# Nanobody substitutions against a beta/gamma crystallin from Methylobacteriaceae

Target sequence: MTRSPFLMLLVLALASAGPAPVNAAEPFRRLPGRDLTARLPGMELTEDVHWTYGFERGGRQRSVSMGTIRTGAWRVRGDELCLDGGPDGARCFQVWAAGNAVDLRRDDGTLPDAGILHKPQSRR

Starting nanobody, the binder (both chains are numbered sequentially): QVQLQESGGGLVQAGSSLRLACAATGSIGSIYRMGWYRQAPGKQRGMVAIINNAGETFYADSVKGRFTISRDNAKNTVYLQMNSLKPEDTATYYCHAIISAAGGSPNNPHSYWGQGTQVTVSS

Folding the sequences together gives this model.
Amino acid sequence: MTRSPFLMLLVLALASAGPAPVNAAEPFRRLPGRDLTARLPGMELTEDVHWTYGFERGGRQRSVSMGTIRTGAWRVRGDELCLDGGPDGARCFQVWAAGNAVDLRRDDGTLPDAGILHKPQSRR
Amino acid sequence: QVQLQESGGGLVQAGSSLRLACAATGSIGSIYRMGWYRQAPGKQRGMVAIINNAGETFYADSVKGRFTISRDNAKNTVYLQMNSLKPEDTATYYCHAIISAAGGSPNNPHSYWGQGTQVTVSS
């Protein structure tokens, strides 16, 4: 008869819960294009109230803003996320992240689209 | 458990100043972003100002030069100093934060909203 050694996952990750962030906390950093390609497919970015960006695998973008549904394309160009634009062409963003906290930032002085990156589909 | 508590709203005359405060309490791990949104009757909630864990600040155009966001990291508190208030600043002001709980994964923050504090600016 074999005795199974501990089946219990002894996860020390809980011990890594640090104090509230100060100036040494995990800061927002810009994600390079490889990280965008790895992290965005199949995910949604939302602040839970007003808008959602959906990044489907294969490059389809479906978003909701103020109740309006929009369908287009997304792609990574260099180190930027680009969404199909309307008459003004593609709109491209620098993507900044701290864990799953994500900003879409532009150089034009507009407010970032600030939200959380997570999976859209429910787990069973 | 994380909660956000706003304070500092009120009824003031145009040209007055107010200072809002929002304290995050409970099992706070990492605070990635805090900020303020506002919603006037019949309008959608809009971002006013945010500050992140690198100290970067961003403002809506309608409040630039009049409002200042700041934080006290020791108190997990963000402030909105609102100067030269106008009747169009009348709204419910909501604190918003992106926070991971203590004992949880730092890579898995959640969005939290306060209950709102009323600011009314009469002409």

All structures and outcomes here are computed rather than measured, with each effect judged by comparing predicted interfaces.

## Trial 1: valine in place of Ile31, arginine in place of Tyr59

Together, these substitutions outperform the starting nanobody in silico, and the variant becomes the working design. Binder position 31, in CDR1, has no lasting target contact with either side chain. Position 59, in CDR2, only grazes the target's Leu111 before and after, so the contacts do not explain the gain.

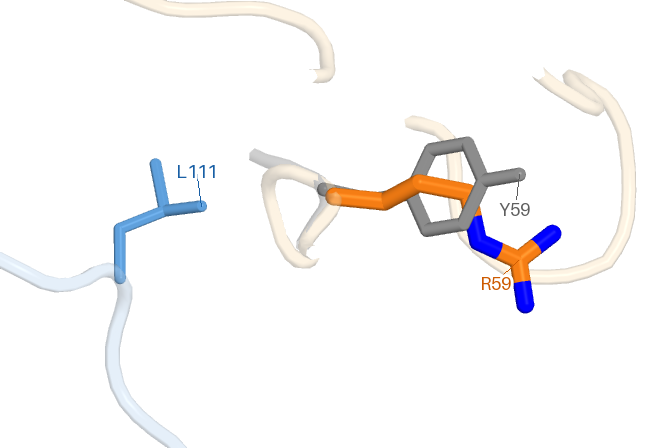
Arginine (orange) in place of Tyr59 (gray), with the target's Leu111 (blue). The close-ups each come from a single predicted structure, whose polar contacts are dashed; the text follows the consensus of the predictions, so the two can differ.

## Trial 2: isoleucine in place of Asn52, leucine in place of Pro109

This variant scores far below the working design and is discarded. The binder's Asn52, in CDR2, rests against the target's Phe28, while Pro109, in CDR3, meets the target's Asn100. The variant cannot be placed reliably, so its new contacts are unknown and either substitution could be responsible.

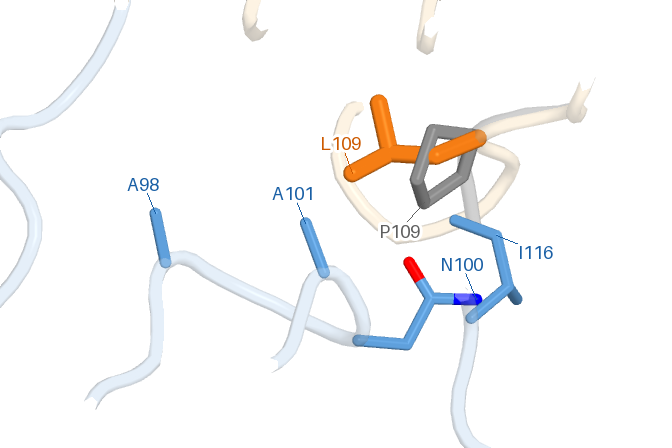
Leucine in place of Pro109, with target residues Ala98, Asn100, Ala101 and Ile116.

## Trial 3: serine in place of Asn53, leucine in place of Phe58

These CDR2 substitutions are predicted to weaken binding severely, leaving no dependable model of the complex. Asn53 normally hydrogen-bonds to the target backbone at Glu26 and Phe28 and leans on Pro27, while Phe58 covers the target's Arg105 and Pro112. Serine may be too short to reach, and leucine lacks a flat aromatic face, but the effects cannot be separated.

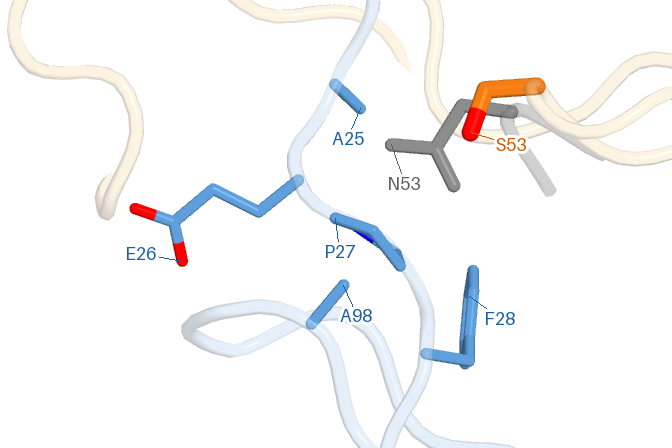
Serine in place of Asn53, with the target's Glu26, Pro27 and Phe28.

## Trial 4: serine in place of Glu56, glutamine in place of Asn107

The pair underperforms in silico by a wide margin, and its position on the target is uncertain. Serine cannot form the salt bridge that CDR2's Glu56 makes with the target's Arg105. Glutamine lengthens a CDR3 side chain that fits against the target's Gly99, at a residue hydrogen-bonded to Asn100. Either could be costly.

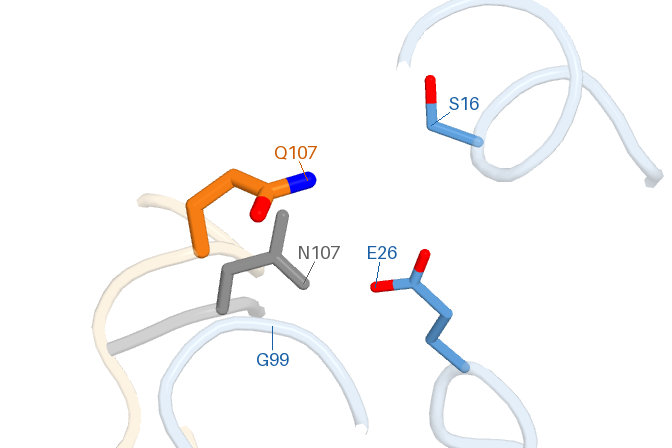
Glutamine in place of Asn107, with the target's Ser16, Glu26 and Gly99.

## Trial 5: lysine in place of Arg33, leucine in place of Arg59

This combination is computed to be strongly unfavorable, with no trustworthy bound arrangement. CDR1's Arg33 forms a salt bridge with the target's Asp103 and lies against Phe28 and Ala114. Lysine keeps the charge but loses the planar guanidinium group that pairs well with a carboxylate. Since Arg59 only brushes the target, position 33 is the likelier cause, though it is not isolated.

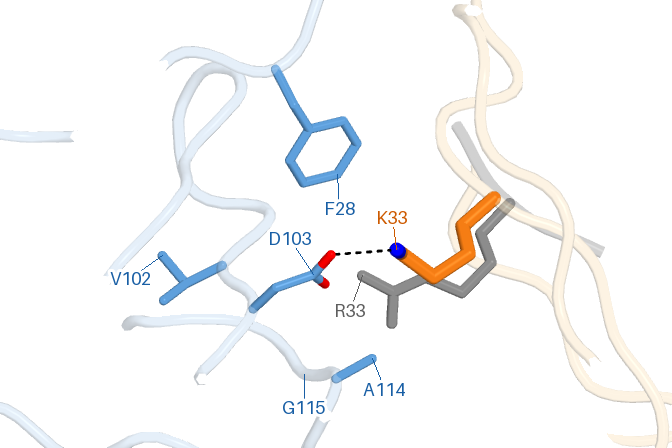
Lysine in place of Arg33, with the target's Phe28, Asp103 and Ala114.

## Trial 6: aspartate in place of Phe58, asparagine in place of Arg59

Predicted binding weakens sharply with these neighboring substitutions, and the variant finds no convincing position. Aspartate might seem a natural partner for the target's Arg105, but it gives up the ring that covers both that residue and Pro112. Both variants lacking Phe58 fare poorly, which suggests that this packing matters, although each carries another change.

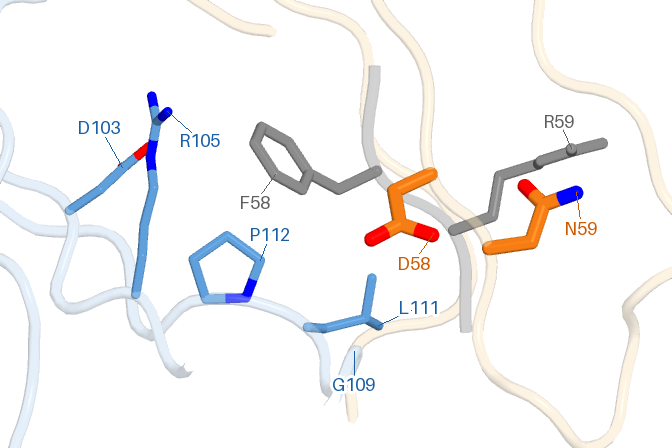
Aspartate in place of Phe58 and asparagine in place of Arg59, with the target's Arg105, Leu111 and Pro112.

## Trial 7: histidine in place of Tyr32, glutamine in place of Pro109

The variant scores well below the working design and cannot be modelled on the target with confidence. CDR1's Tyr32 lies across the target's Ala25, Ala98 and Ala101, a nonpolar patch that the smaller, more polar histidine may cover poorly. Glutamine also removes proline's backbone constraint beside the target's Asn100, so the cause is ambiguous.

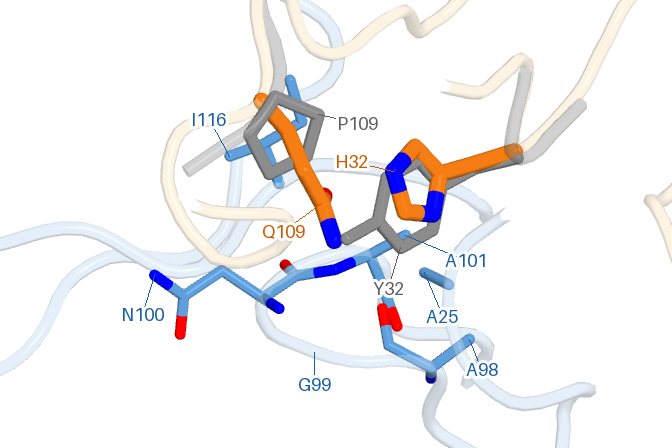
Histidine in place of Tyr32 and glutamine in place of Pro109, laid onto the earlier design's pose near the target's Ala25, Ala98, Asn100 and Ala101.

## Trial 8: aspartate in place of Asn107, leucine in place of Pro109

These CDR3 substitutions are predicted to strengthen binding, and both join the working design. Leu109 keeps proline's contact with the target's Asn100 and extends to Ala101, a suitable partner for an aliphatic side chain. Asp107 only skims Asn100 in this model, without asparagine's hydrogen bonds or its contact with Gly99. The added packing may outweigh that loss, but neither substitution is tested alone. Leucine's acceptance here shifts suspicion in trial 2 toward Ile52.

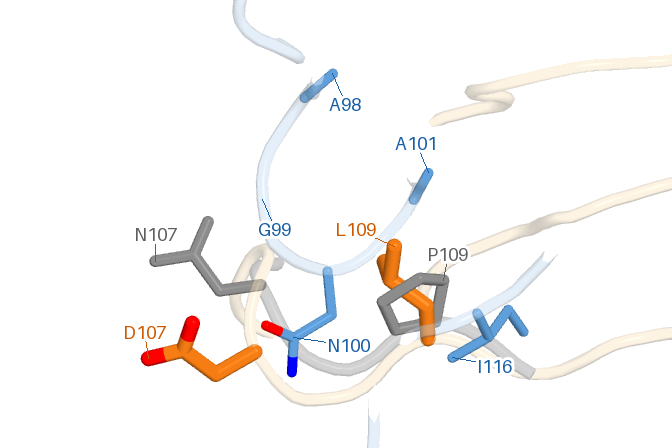
Leucine in place of Pro109 and aspartate in place of Asn107, with the target's Gly99, Asn100 and Ala101.

## Trial 9: phenylalanine in place of Gly29

This CDR1 substitution underperforms the working design in silico and is dropped. The ring, like glycine, makes only glancing contact with the target's Asn23, while the binder's Ala60 gains a contact with the target's Leu111. Nothing in those contacts accounts for the decline.

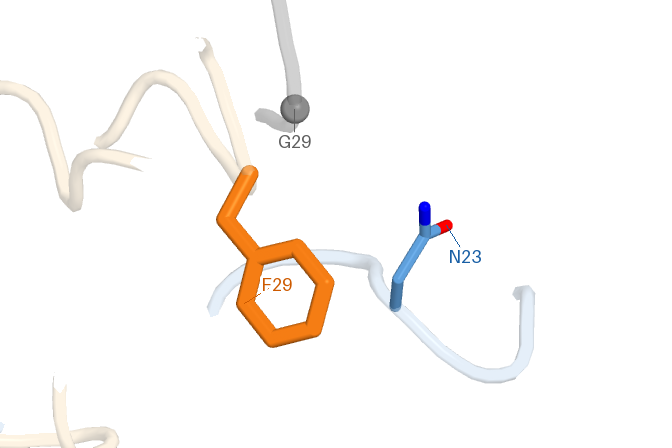
Phenylalanine in place of Gly29, with the target's Asn23.

## Trial 10: isoleucine in place of Asn52, glutamine in place of Leu109

The pair is computed to be highly unfavorable, and no reliable complex emerges. Branched isoleucine may fit badly where Asn52 meets the target's Phe28, and polar glutamine may not reproduce leucine's packing against Asn100 and Ala101. Each has already appeared in a poorly scoring pair, so both remain suspect.

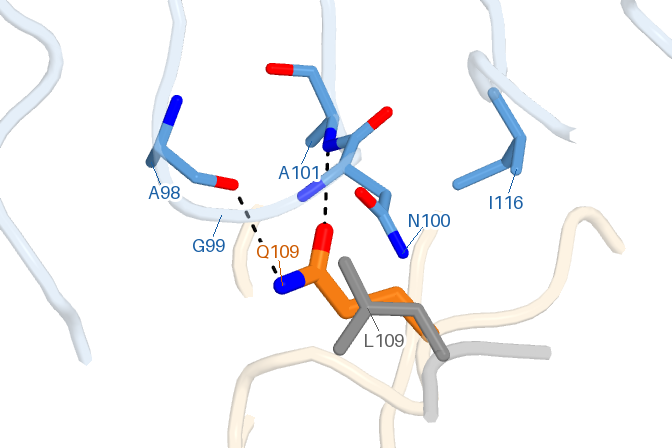
Glutamine in place of Leu109, with the target's Asn100, Ala101 and Ile116.

## Trial 11: arginine in place of Ser111

This single CDR3 substitution scores above the working design and is carried forward. Serine offers a hydrogen bond to the target's Asp48. Arginine forms a salt bridge with it, hydrogen-bonds to the backbone of Thr46, and lies against Asp48 and Ile116. The binder's framework Trp113 also gains packing and a hydrogen bond with Asp48. A long, positive side chain seems well matched to an acidic residue bordered by nonpolar surface.

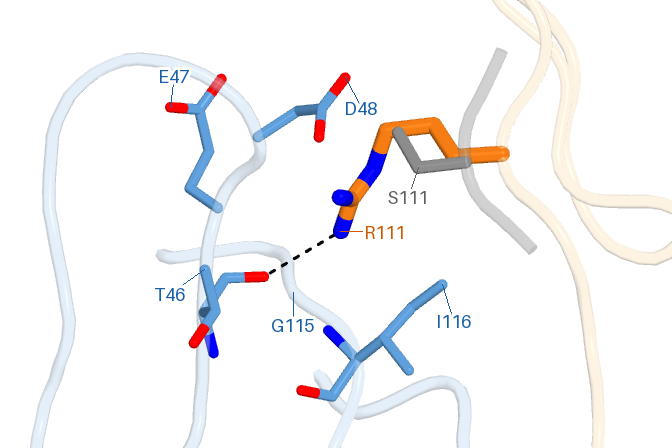
Arginine in place of Ser111, with the target's Thr46, Asp48 and Ile116.

## Trial 12: isoleucine in place of Val31

Restoring the original residue leaves predicted binding essentially unchanged, and valine stays. Neither side chain makes sustained contact with the target. This hints that the gain in trial 1 came from Arg59, although the rest of the binder has since changed.

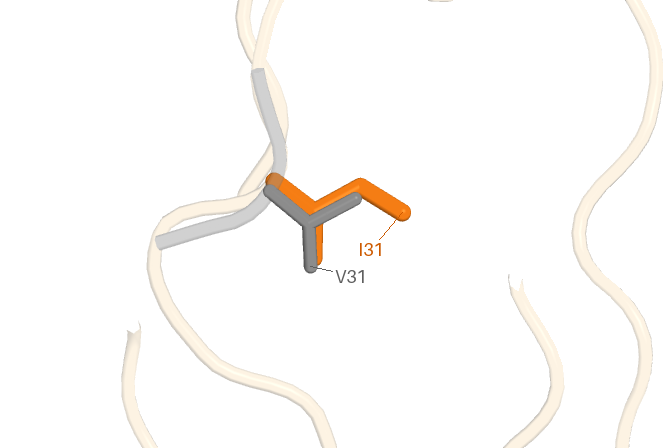
Isoleucine in place of Val31, with no target residue close enough to draw.

## Trial 13: glutamine in place of Met34, proline in place of Asn52

These substitutions are computed to be unfavorable and are not kept. CDR1 position 34 stays clear of the target, and Pro52 still meets the target's Phe28. Elsewhere, the binder's Arg33, Ala54 and His96 gain contacts with the target's Val102 backbone, Pro27 and Asp48, respectively. However, binder Glu56 loses its salt bridge to Arg105, and Asp107 and Trp113 lose the hydrogen bonds to Asn100 and Asp48 that they make in the current working design. Those polar losses may outweigh the gains.

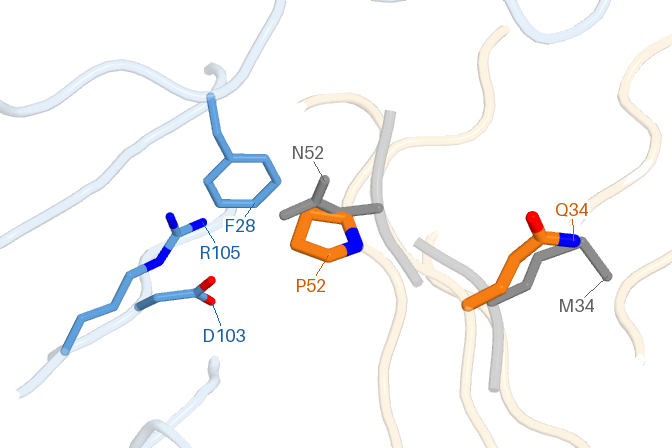
Proline in place of Asn52 and glutamine in place of Met34, with the target's Phe28, Asp103 and Arg105.

## Trial 14: proline in place of Asn52, asparagine in place of Pro106

The variant scores below the working design, which is retained. CDR3's Pro106 makes a backbone-to-backbone hydrogen bond with the target's Asn100, whereas asparagine only grazes Gly99 and Asn100. Pro52 again meets the target's Phe28, and binder Ala54 gains Pro27, but the Glu56 salt bridge and Asp107 hydrogen bond disappear. That recurring pattern suggests proline at 52 shifts how the binder sits.

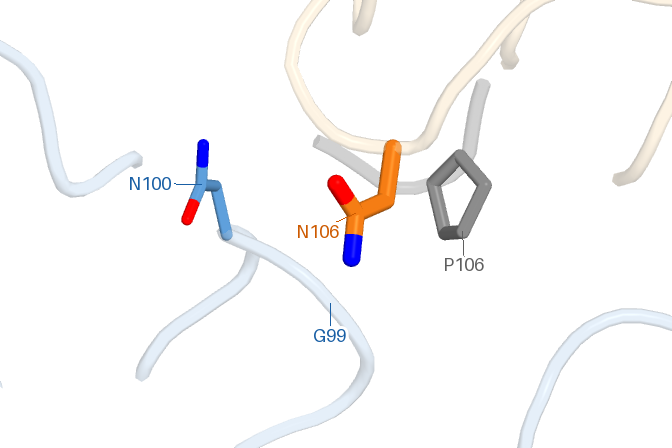
Asparagine in place of Pro106, with the target's Gly99 and Asn100.

## Trial 15: phenylalanine in place of Arg33

On its own, this substitution is predicted to weaken binding greatly, and it is discarded. The ring packs broadly against the target's Phe28, Ala101, Val102, Asp103 and Ala114, but the salt bridge to Asp103 is gone. Binder residues Asn53, Ile98 and Leu109 gain some packing. Asn53 also loses its contact with Pro27 and its hydrogen bond to Phe28, and Asp107 loses its bond to Asn100. Extra packing apparently cannot pay for covering a carboxylate while removing its partner.

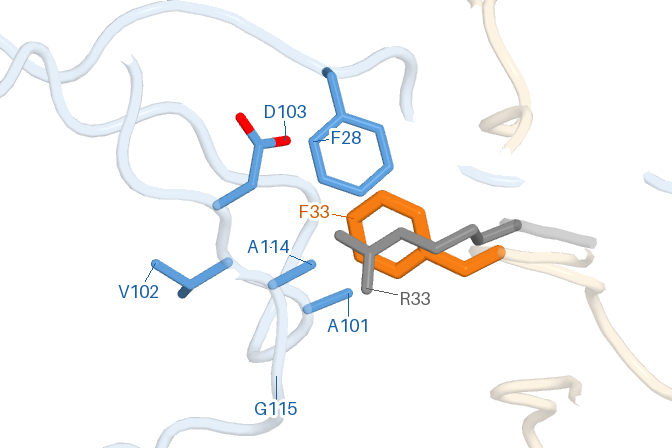
Phenylalanine in place of Arg33, with the target's Phe28, Ala101, Val102, Asp103 and Ala114.

## Trial 16: phenylalanine in place of Gly29, valine in place of His110

This pair scores about level with the working design and is not adopted. Phe29 now settles against the target's Asn23, while CDR3 position 110 has no stable contact either way. Binder Arg33 and Tyr37 pick up polar contacts with the target's Asp48, and Tyr37 meets Val49. Meanwhile, binder Trp113 loses its hydrogen bond to Asp48, and Gln44 leaves the target's Met66. These exchanges may roughly cancel.

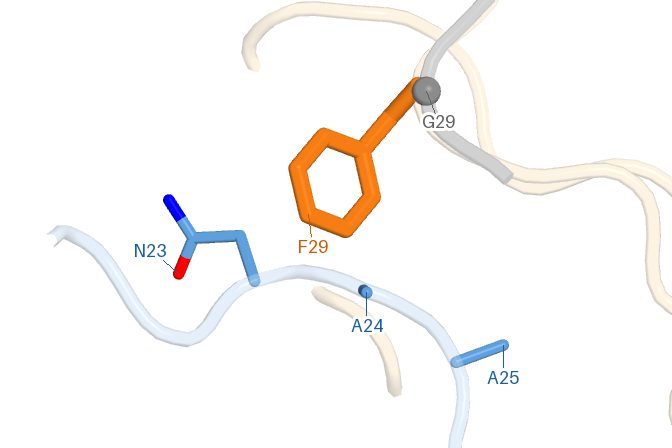
Phenylalanine in place of Gly29, with the target's Asn23, Ala24 and Ala25.

## The final design

The best design comes from trial 11 and carries Val31, Arg59, Asp107, Leu109 and Arg111. It far outperforms the starting nanobody in silico, with a confidently predicted interface.

Final sequence: QVQLQESGGGLVQAGSSLRLACAATGSIGSVYRMGWYRQAPGKQRGMVAIINNAGETFRADSVKGRFTISRDNAKNTVYLQMNSLKPEDTATYYCHAIISAAGGSPDNLHRYWGQGTQVTVSS

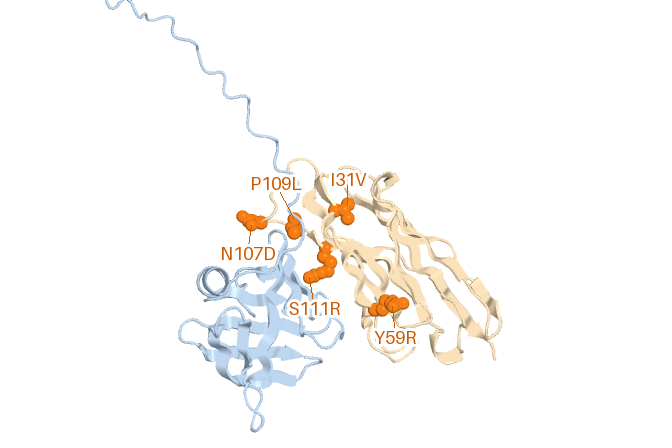
The final complex, with the target pale blue, the binder pale orange and the changed side chains as orange spheres.

## What this target wants from a binder

The predictions favor arginine at binder positions 33 and 111, facing the target's Asp103 and Asp48. These preferences have the clearest support, since each is tested by a single substitution.

Paired substitutions give more tentative guidance. In CDR1, the models favor tyrosine at 32 over the target's alanine patch. In CDR2, they favor asparagines at 52 and 53 along the target's Glu26 to Phe28 loop, with an acidic Glu56 and an aromatic Phe58 at its Arg105. In CDR3, they favor Pro106, Asp107 and Leu109 making backbone hydrogen bonds with the target's Asn100, with leucine also covering Ala101. The binder's Ile98 and framework residues Gln44, Arg45, Met47, Lys64 and Trp113 contribute contacts but are never varied.

The predictions argue against isoleucine or proline at 52, smaller side chains at 58 and glutamine at 109, though none is isolated. Bulk at 29 brings no computed benefit. Above all, they disfavor trading the salt bridge to the target's Asp103 for hydrophobic packing, however extensive that packing looks.